Researcher: The target is a polynucleotide kinase PNKP phosphatase domain-containing protein from Alphaproteobacteria.

Target sequence: MNEELYSQMRKKMFVVFDLDGTLALTAHRAHFLDRPSKEKDWRGFYAACDKDEPCHPIIRTLLALDATGAEIEIWSGRSDEVKDKTVAWLGEHGLSHITIRTRREGDHRPDTVLKTEWLDEGRKPALVFEDRASVVAMWRARGIVCCQVAPGDF

Starting minibinder: GDLTEEEIFNLLMDLMGEVDDVNVADPAAVQALLDAINKAKADNPDDPSVVETLDAYLEDIAFQIKVAQ

Modelled complex:
């Protein structure tokens, strides 16, 4: 059996990465939301995403998996009202070739609901990287191996 | 009162953040959040998009409680 045929017999691993708090660090824009509820500025929070610092360890993990032939997508609860900024940021950090799914502008349902819908559409990942405890719990309740990349107190 | 689109956005996003952060092991916190969501539904009975979103919040809280058990 030649190397090409042997490689084709190996199953591709489908891996999903969250964006906010996983690949992109959001601390610099937390102040938009660290206010009394009537004073929170969600629009400003989304709009500042072009200034996110990259989470280098997780990005390197993604790229290492990509180099081994894993199929990788980014599934984010970030609103597509900032899709152009999101795409530009991905390109800036070496991720322009990675497929991304985002929240439709106007859909204000929880991340757990959105990601459950995307999971139910028929693409079951073998591995997921997430930061938010409620979303981690959702993946694990569905039998998906999930790596939590930040302290669990969210 | 009628809420503007931006006021509806802020209402729903604030509640979504509370749903994401609620400590389901704290019955008083859970009840306070359920009360806030049900009040928002009562205040906006004729807006199907708002009601559908708030129902999704209630379903997610129920899910979080089930998972914590």
């Amino acid at each position: 059996m030649n190397e090409e045929l042997y490689s084709q017999m190996r199953k591709k691993m489908f891996v999903v990465f969250d964006l906010d708090g996983t690949l992109a660090l959001t601390a610099h824009r937390a102040h938009f939301l660290d206010r009394p509820s009537k004073e929170k500025d969600w629009r400003g929070f989304y709009a500042a995403c072009d200034k996110d610092e990259p989470c280098h360890p997780i990005i390197r993990t993604l790229l290492a998996l990509d180099a081994t032939g894993a199929e990788i997508e980014i599934w984010s609860g970030r609103s597509d009202e900032v899709k152009d900024k999101t795409v530009a940021w991905l390109g800036e950090h070496g991720l322009s070739h990675i497929t991304i799914r985002t929240r439709r502008e106007g859909d204000h349902r929880p991340d757990t609901v959105l990601k459950t819908e995307w999971l139910d559409e028929g693409r079951k990942p073998a591995l997921v990287f997430e930061d938010r405890a409620s979303v981690v719990a959702m993946w694990r309740a569905r039998g998906i191996v999930c790596c939590q990349v930040a302290p669990g107190d969210f | 009162g009628d809420l503007t689109e931006e006021e509806i956005f802020n209402l729903l996003m604030d509640l979504m953040g509370e749903v994401d952060d609620v400590n389901v092991a704290d019955p008083a916190a859970v009840q306070a959040l359920l009360d806030a969501i049900n009040k928002a539904k009562a205040d906006n009975p004729d807006d199907p998009s708002v009601v559908e979103t708030l129902d999704a919040y209630l379903e997610d809280i129920a899910f979080q409680i089930k998972v914590a058990q």

Modeller: Every structure and binding effect here is computed, so each is a plausible estimate rather than a measurement.

Researcher: The first mutant changes binder Leu12 to Asn and Ala56 to Phe. The original residues touch target His108 and Arg109, respectively. What happens?

Modeller: Predicted affinity is far lower, with no reliable binding arrangement. Lost hydrophobic contact or crowding by phenylalanine could be responsible.

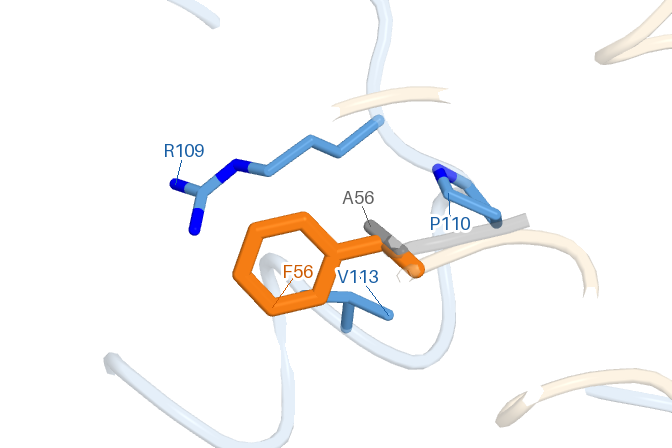
Binder Ala56 to Phe, with the old side chain gray, the new one orange, and target Arg109, Pro110 and Val113 blue. In every panel, a dashed line is a polar contact in that particular model; the description keeps to bonds found in a majority of the models.

Researcher: What about Met16 to Ile with Asp21 to Ile? Met16 rests against target Pro110, and Asp21 forms a salt bridge with target Arg132.

Modeller: The modelled interface deteriorates sharply. The binder's placement becomes uncertain, and neither replacement can be blamed alone.

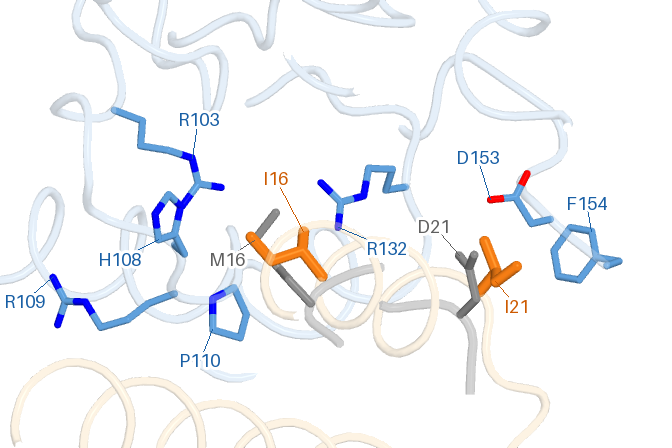
Met16 to Ile and Asp21 to Ile, with target Pro110 and Arg132.

Researcher: And Met16 to Gln alone, at that contact with target Pro110?

Modeller: Predicted affinity is essentially unchanged. Glutamine only grazes target Arg103 and the loop from His108 to Asp111, suggesting that methionine's packing contributes little.

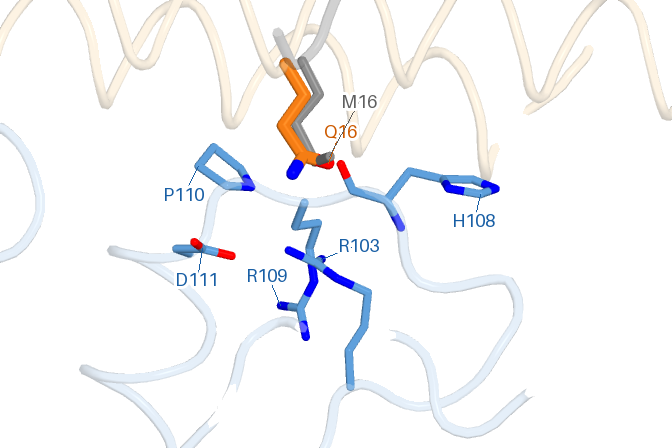
Met16 to Gln, with target Arg103 and His108 through Asp111.

Researcher: Next come Met13 to Tyr and Thr53 to Tyr. Both original residues touch target His108, and Met13 also meets target Trp42 and Tyr46.

Modeller: This mutant is predicted to bind much more weakly and cannot be placed reliably. One or both aromatic rings may be too bulky.

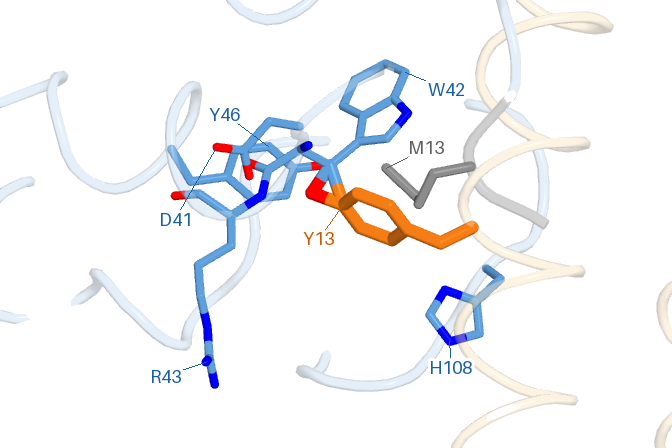
Met13 to Tyr, with target Trp42, Tyr46 and His108.

Researcher: Binder Tyr57 lies along target His108, Arg109 and Pro110, hydrogen bonding to the His108 backbone. What does Tyr57 to Leu do?

Modeller: The predicted effect is negative, leaving no dependable arrangement. Leucine lacks both the ring and the hydroxyl, which probably help hold this loop.

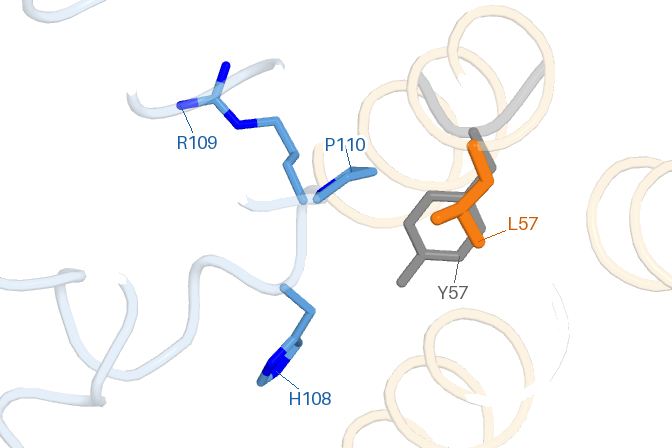
Tyr57 to Leu, with target His108, Arg109 and Pro110.

Researcher: And Gln64 to Tyr, in the binder's third helix, where glutamine has no consistent target contact?

Modeller: The prediction hardly moves. Tyrosine reaches target Ser134, and binder Asp21 gains a salt bridge to target Lys40, but the added contacts bring no evident benefit.

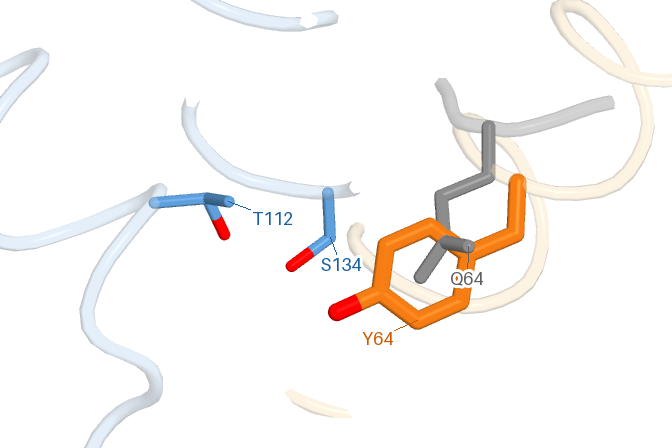
Gln64 to Tyr, with target Thr112 and Ser134.

Researcher: How about Asp21 to Phe, at the salt bridge with target Arg132?

Modeller: Predicted affinity stays about level. The ring meets target Phe154 instead, so either the bridge is dispensable or aromatic packing compensates. The starting design remains the parent sequence.

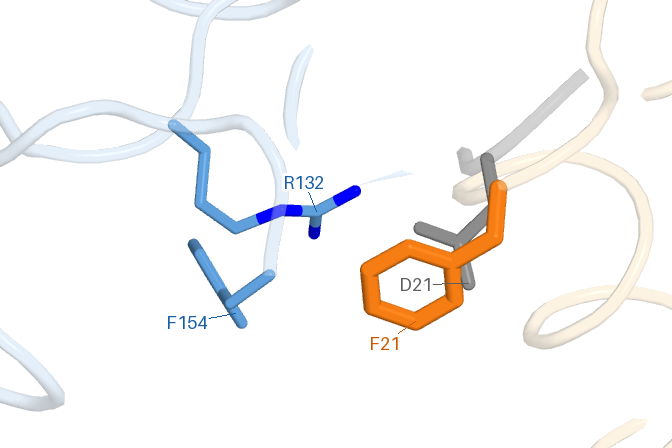
Asp21 to Phe, with target Arg132 and Phe154.

Researcher: What of Met16 to Arg, where methionine touches target Pro110?

Modeller: The modelled interface improves greatly, and this becomes the parent sequence. Arginine hydrogen bonds to target Tyr46, while binder Met13 loses contact with target His108. Its long reach and hydrogen-bonding tip apparently outweigh the nearby positive charge of target Arg103.

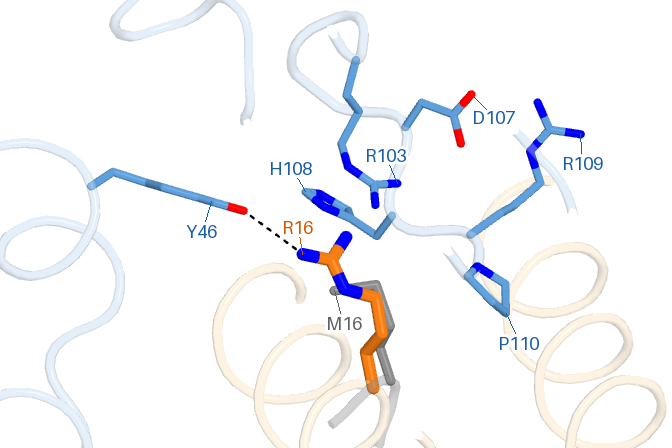
Met16 to Arg, with target Tyr46, Arg103 and Pro110.

Researcher: Binder Asp14 now hydrogen bonds to target Trp42 and the backbone of target Lys38. What follows from Asp14 to Ser?

Modeller: Predicted affinity is lower. Serine touches Lys38 but makes neither bond, which probably explains the loss.

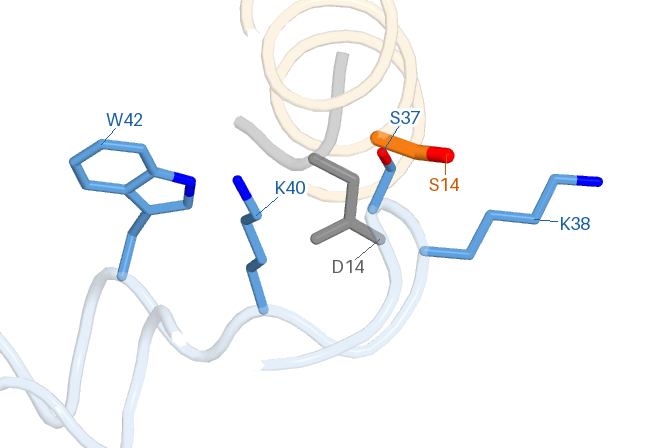
Asp14 to Ser, with target Lys38 and Trp42.

Researcher: And Asp14 to Leu, at those same hydrogen bonds?

Modeller: It is also predicted to bind more weakly. Leucine leans on target Ser37, and binder Asp20 loses its packing against target Arg132. Hydrophobic contact seems a poor substitute for polar bonds here.

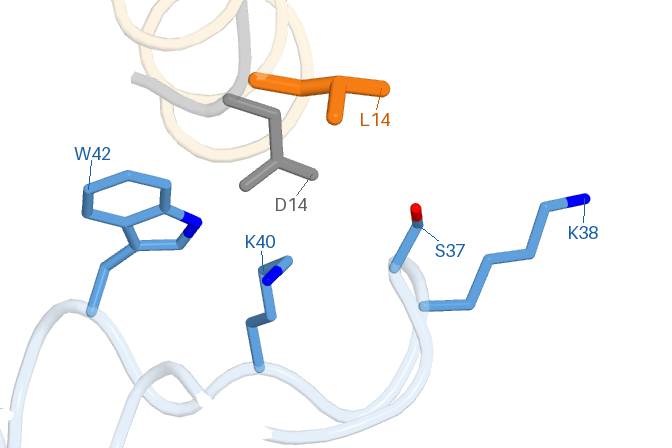
Asp14 to Leu, with target Ser37, Lys38 and Trp42.

Researcher: Consider Arg16 to Lys with Tyr57 to Phe. The original residues hydrogen bond to the target's Tyr46 and His108 backbone, respectively.

Modeller: The modelled interface deteriorates. Both bonds disappear, and lysine sits near the like charges of target Arg103 and Arg132, although phenylalanine still touches target Arg109 and Pro110. Either replacement could be responsible.

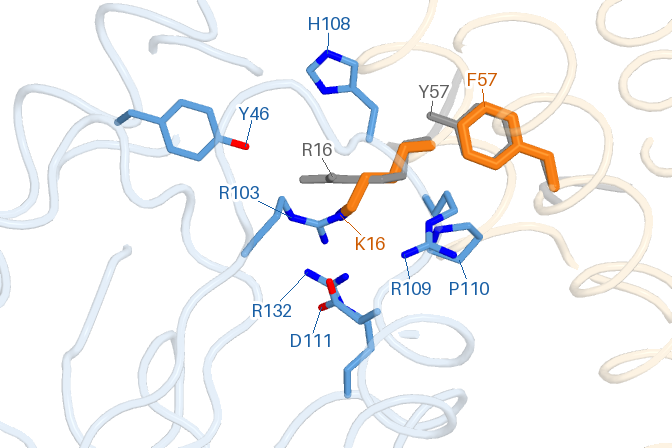
Arg16 to Lys and Tyr57 to Phe, with target Tyr46, Arg103, His108 and Arg132.

Researcher: Binder Met13 sits against target Trp42 and Tyr46. How does Met13 to Arg fare?

Modeller: The predicted effect is negative. Arginine keeps the Trp42 contact and hydrogen bonds to Tyr46, so the contacts don't explain it. Another positive charge near binder Arg16 may be unfavorable.

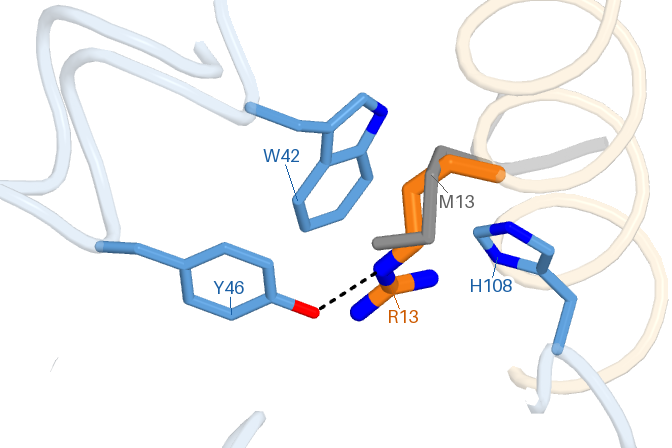
Met13 to Arg, with target Trp42, Tyr46 and His108.

Researcher: What about Asp20 to Glu with Ala56 to Ile? Asp20 forms a salt bridge with target Arg132, and Ala56 touches target Arg109.

Modeller: This mutant is predicted to bind more tightly, and both replacements enter the parent sequence. Glutamate keeps the bridge, reaches target Pro110 and hydrogen bonds to the backbone of target Asp111 despite their like charges. Its own backbone bonds to target Ser134. Isoleucine spans target Arg109 and Val113. Greater reach may help at either position, but their contributions cannot be separated.

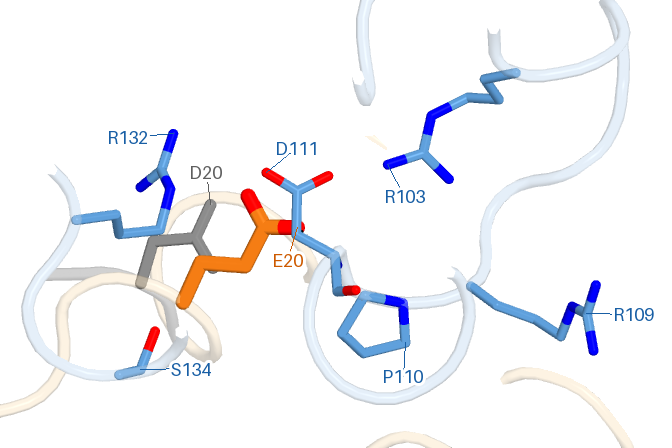
Asp20 to Glu, with target Pro110, Asp111, Arg132 and Ser134.

Researcher: Binder Arg16 now lies against target Arg103 and His108 through Pro110, still bonding to target Tyr46. What does Arg16 to Thr do?

Modeller: Predicted affinity is much lower. Threonine touches Pro110 and bonds to the His108 backbone, but seems too short to reach Tyr46.

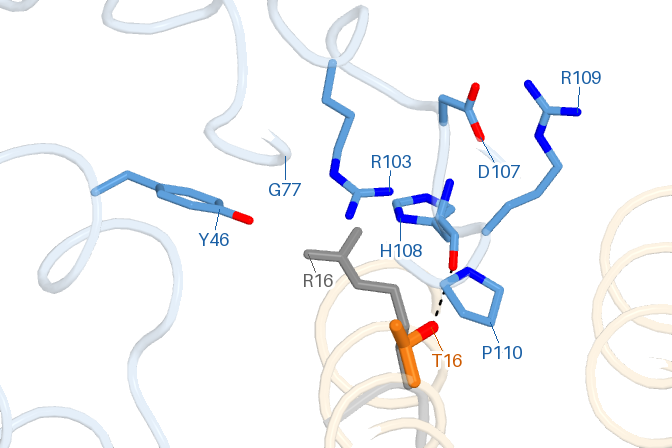
Arg16 to Thr, with target Tyr46, Arg103, His108 and Pro110.

Researcher: And Met13 to Glu, where methionine meets target Trp42 and Tyr46?

Modeller: The predicted effect is positive, making this the parent sequence. Glutamate keeps both contacts and hydrogen bonds to target Tyr46 and His108. It probably suits the site because it accepts hydrogen bonds and, unlike arginine, complements the charge of binder Arg16.

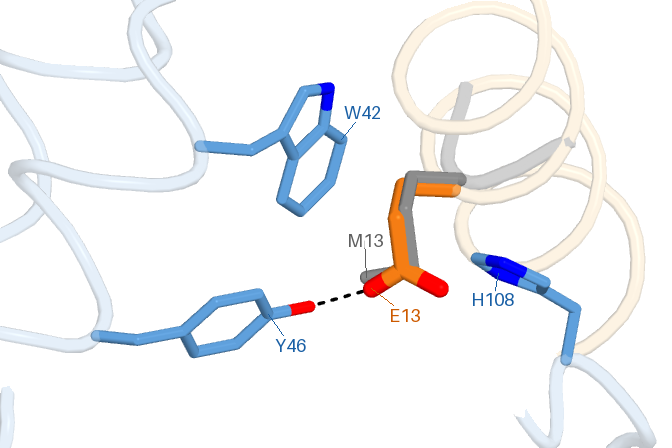
Met13 to Glu, with target Trp42, Tyr46 and His108.

Researcher: How about Arg16 to Ile, where arginine links target Tyr46 with the His108 loop?

Modeller: The modelled interface deteriorates greatly. Isoleucine still touches the loop but cannot bond to Tyr46, and binder Glu13 loses its packing against target His108. Loop contact alone appears insufficient.

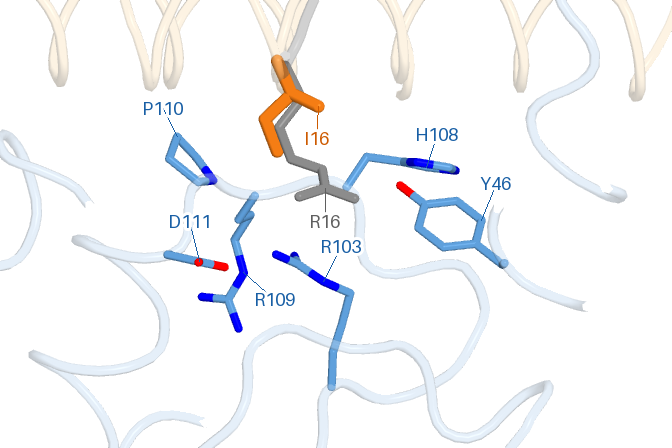
Arg16 to Ile, with target Tyr46 and His108 through Pro110.

Researcher: Take Asp14 to Ser with Gln64 to Leu. Asp14 now hydrogen bonds to target Ser37 and pairs with target Lys40, while Gln64 touches target Ser134.

Modeller: The predicted effect is neutral, so the parent sequence stays. Leucine keeps the Ser134 contact, and this time serine hydrogen bonds to target Trp42, which may offset the lost polar contacts.

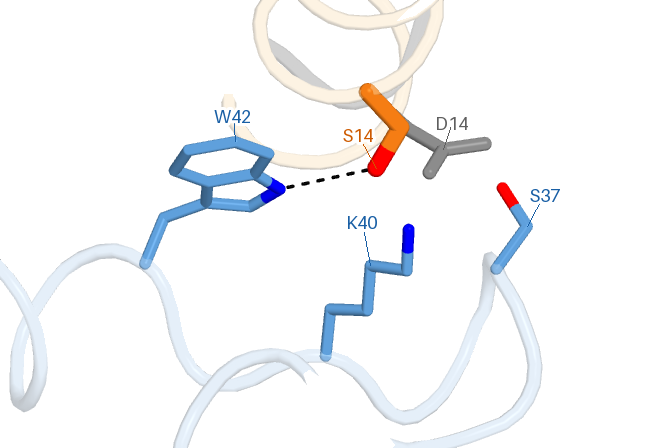
Asp14 to Ser, with target Ser37, Lys40 and Trp42.

Researcher: And Asp14 to Thr alone, at those contacts with target Ser37 and Lys40?

Modeller: Predicted affinity is about the same, and the replacement is not kept. Threonine touches Lys40 and bonds to target Trp42, suggesting that a hydrogen bond can suffice here without a charge.

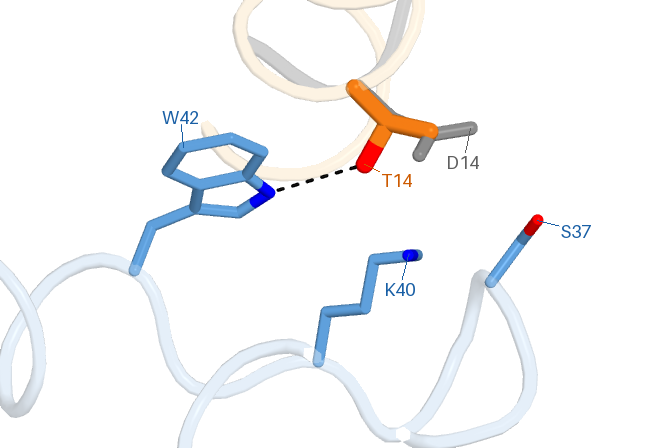
Asp14 to Thr, with target Ser37, Lys40 and Trp42.

Researcher: Which design is best overall?

Modeller: The one carrying Met13 to Glu, Met16 to Arg, Asp20 to Glu and Ala56 to Ile. It has a confidently modelled interface and is predicted to bind far more tightly than the start.

Final sequence: GDLTEEEIFNLLEDLRGEVEDVNVADPAAVQALLDAINKAKADNPDDPSVVETLDIYLEDIAFQIKVAQ

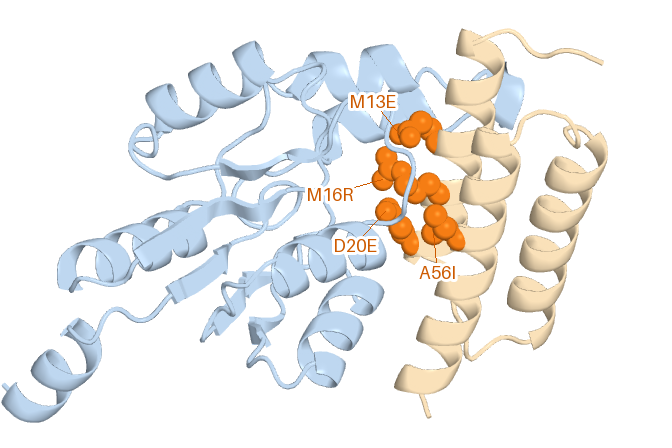
The final complex, with the target pale blue, the binder pale orange and the changed side chains as orange spheres.

Researcher: What does this target want from a binder?

Modeller: Most clearly, the predictions favor arginine at binder position 16, reaching target Tyr46 while lying along the His108 loop. They favor glutamate at 13, bonding to target Tyr46 and His108. Glutamate at 20, between target Arg103 and Arg132, is favored together with hydrophobic isoleucine at 56. Tyrosine at 57 supplies both a ring and a hydroxyl for the loop. Binder Glu6, Phe9, Asp60 and Phe63 also make contacts, but their importance is untested.

Position 14 seems to prefer a small polar side chain that keeps a hydrogen bond, while 21 and 64 tolerate some variety. The predictions argue against shorter side chains at 16, arginine at 13, and leucine at 14 or 57.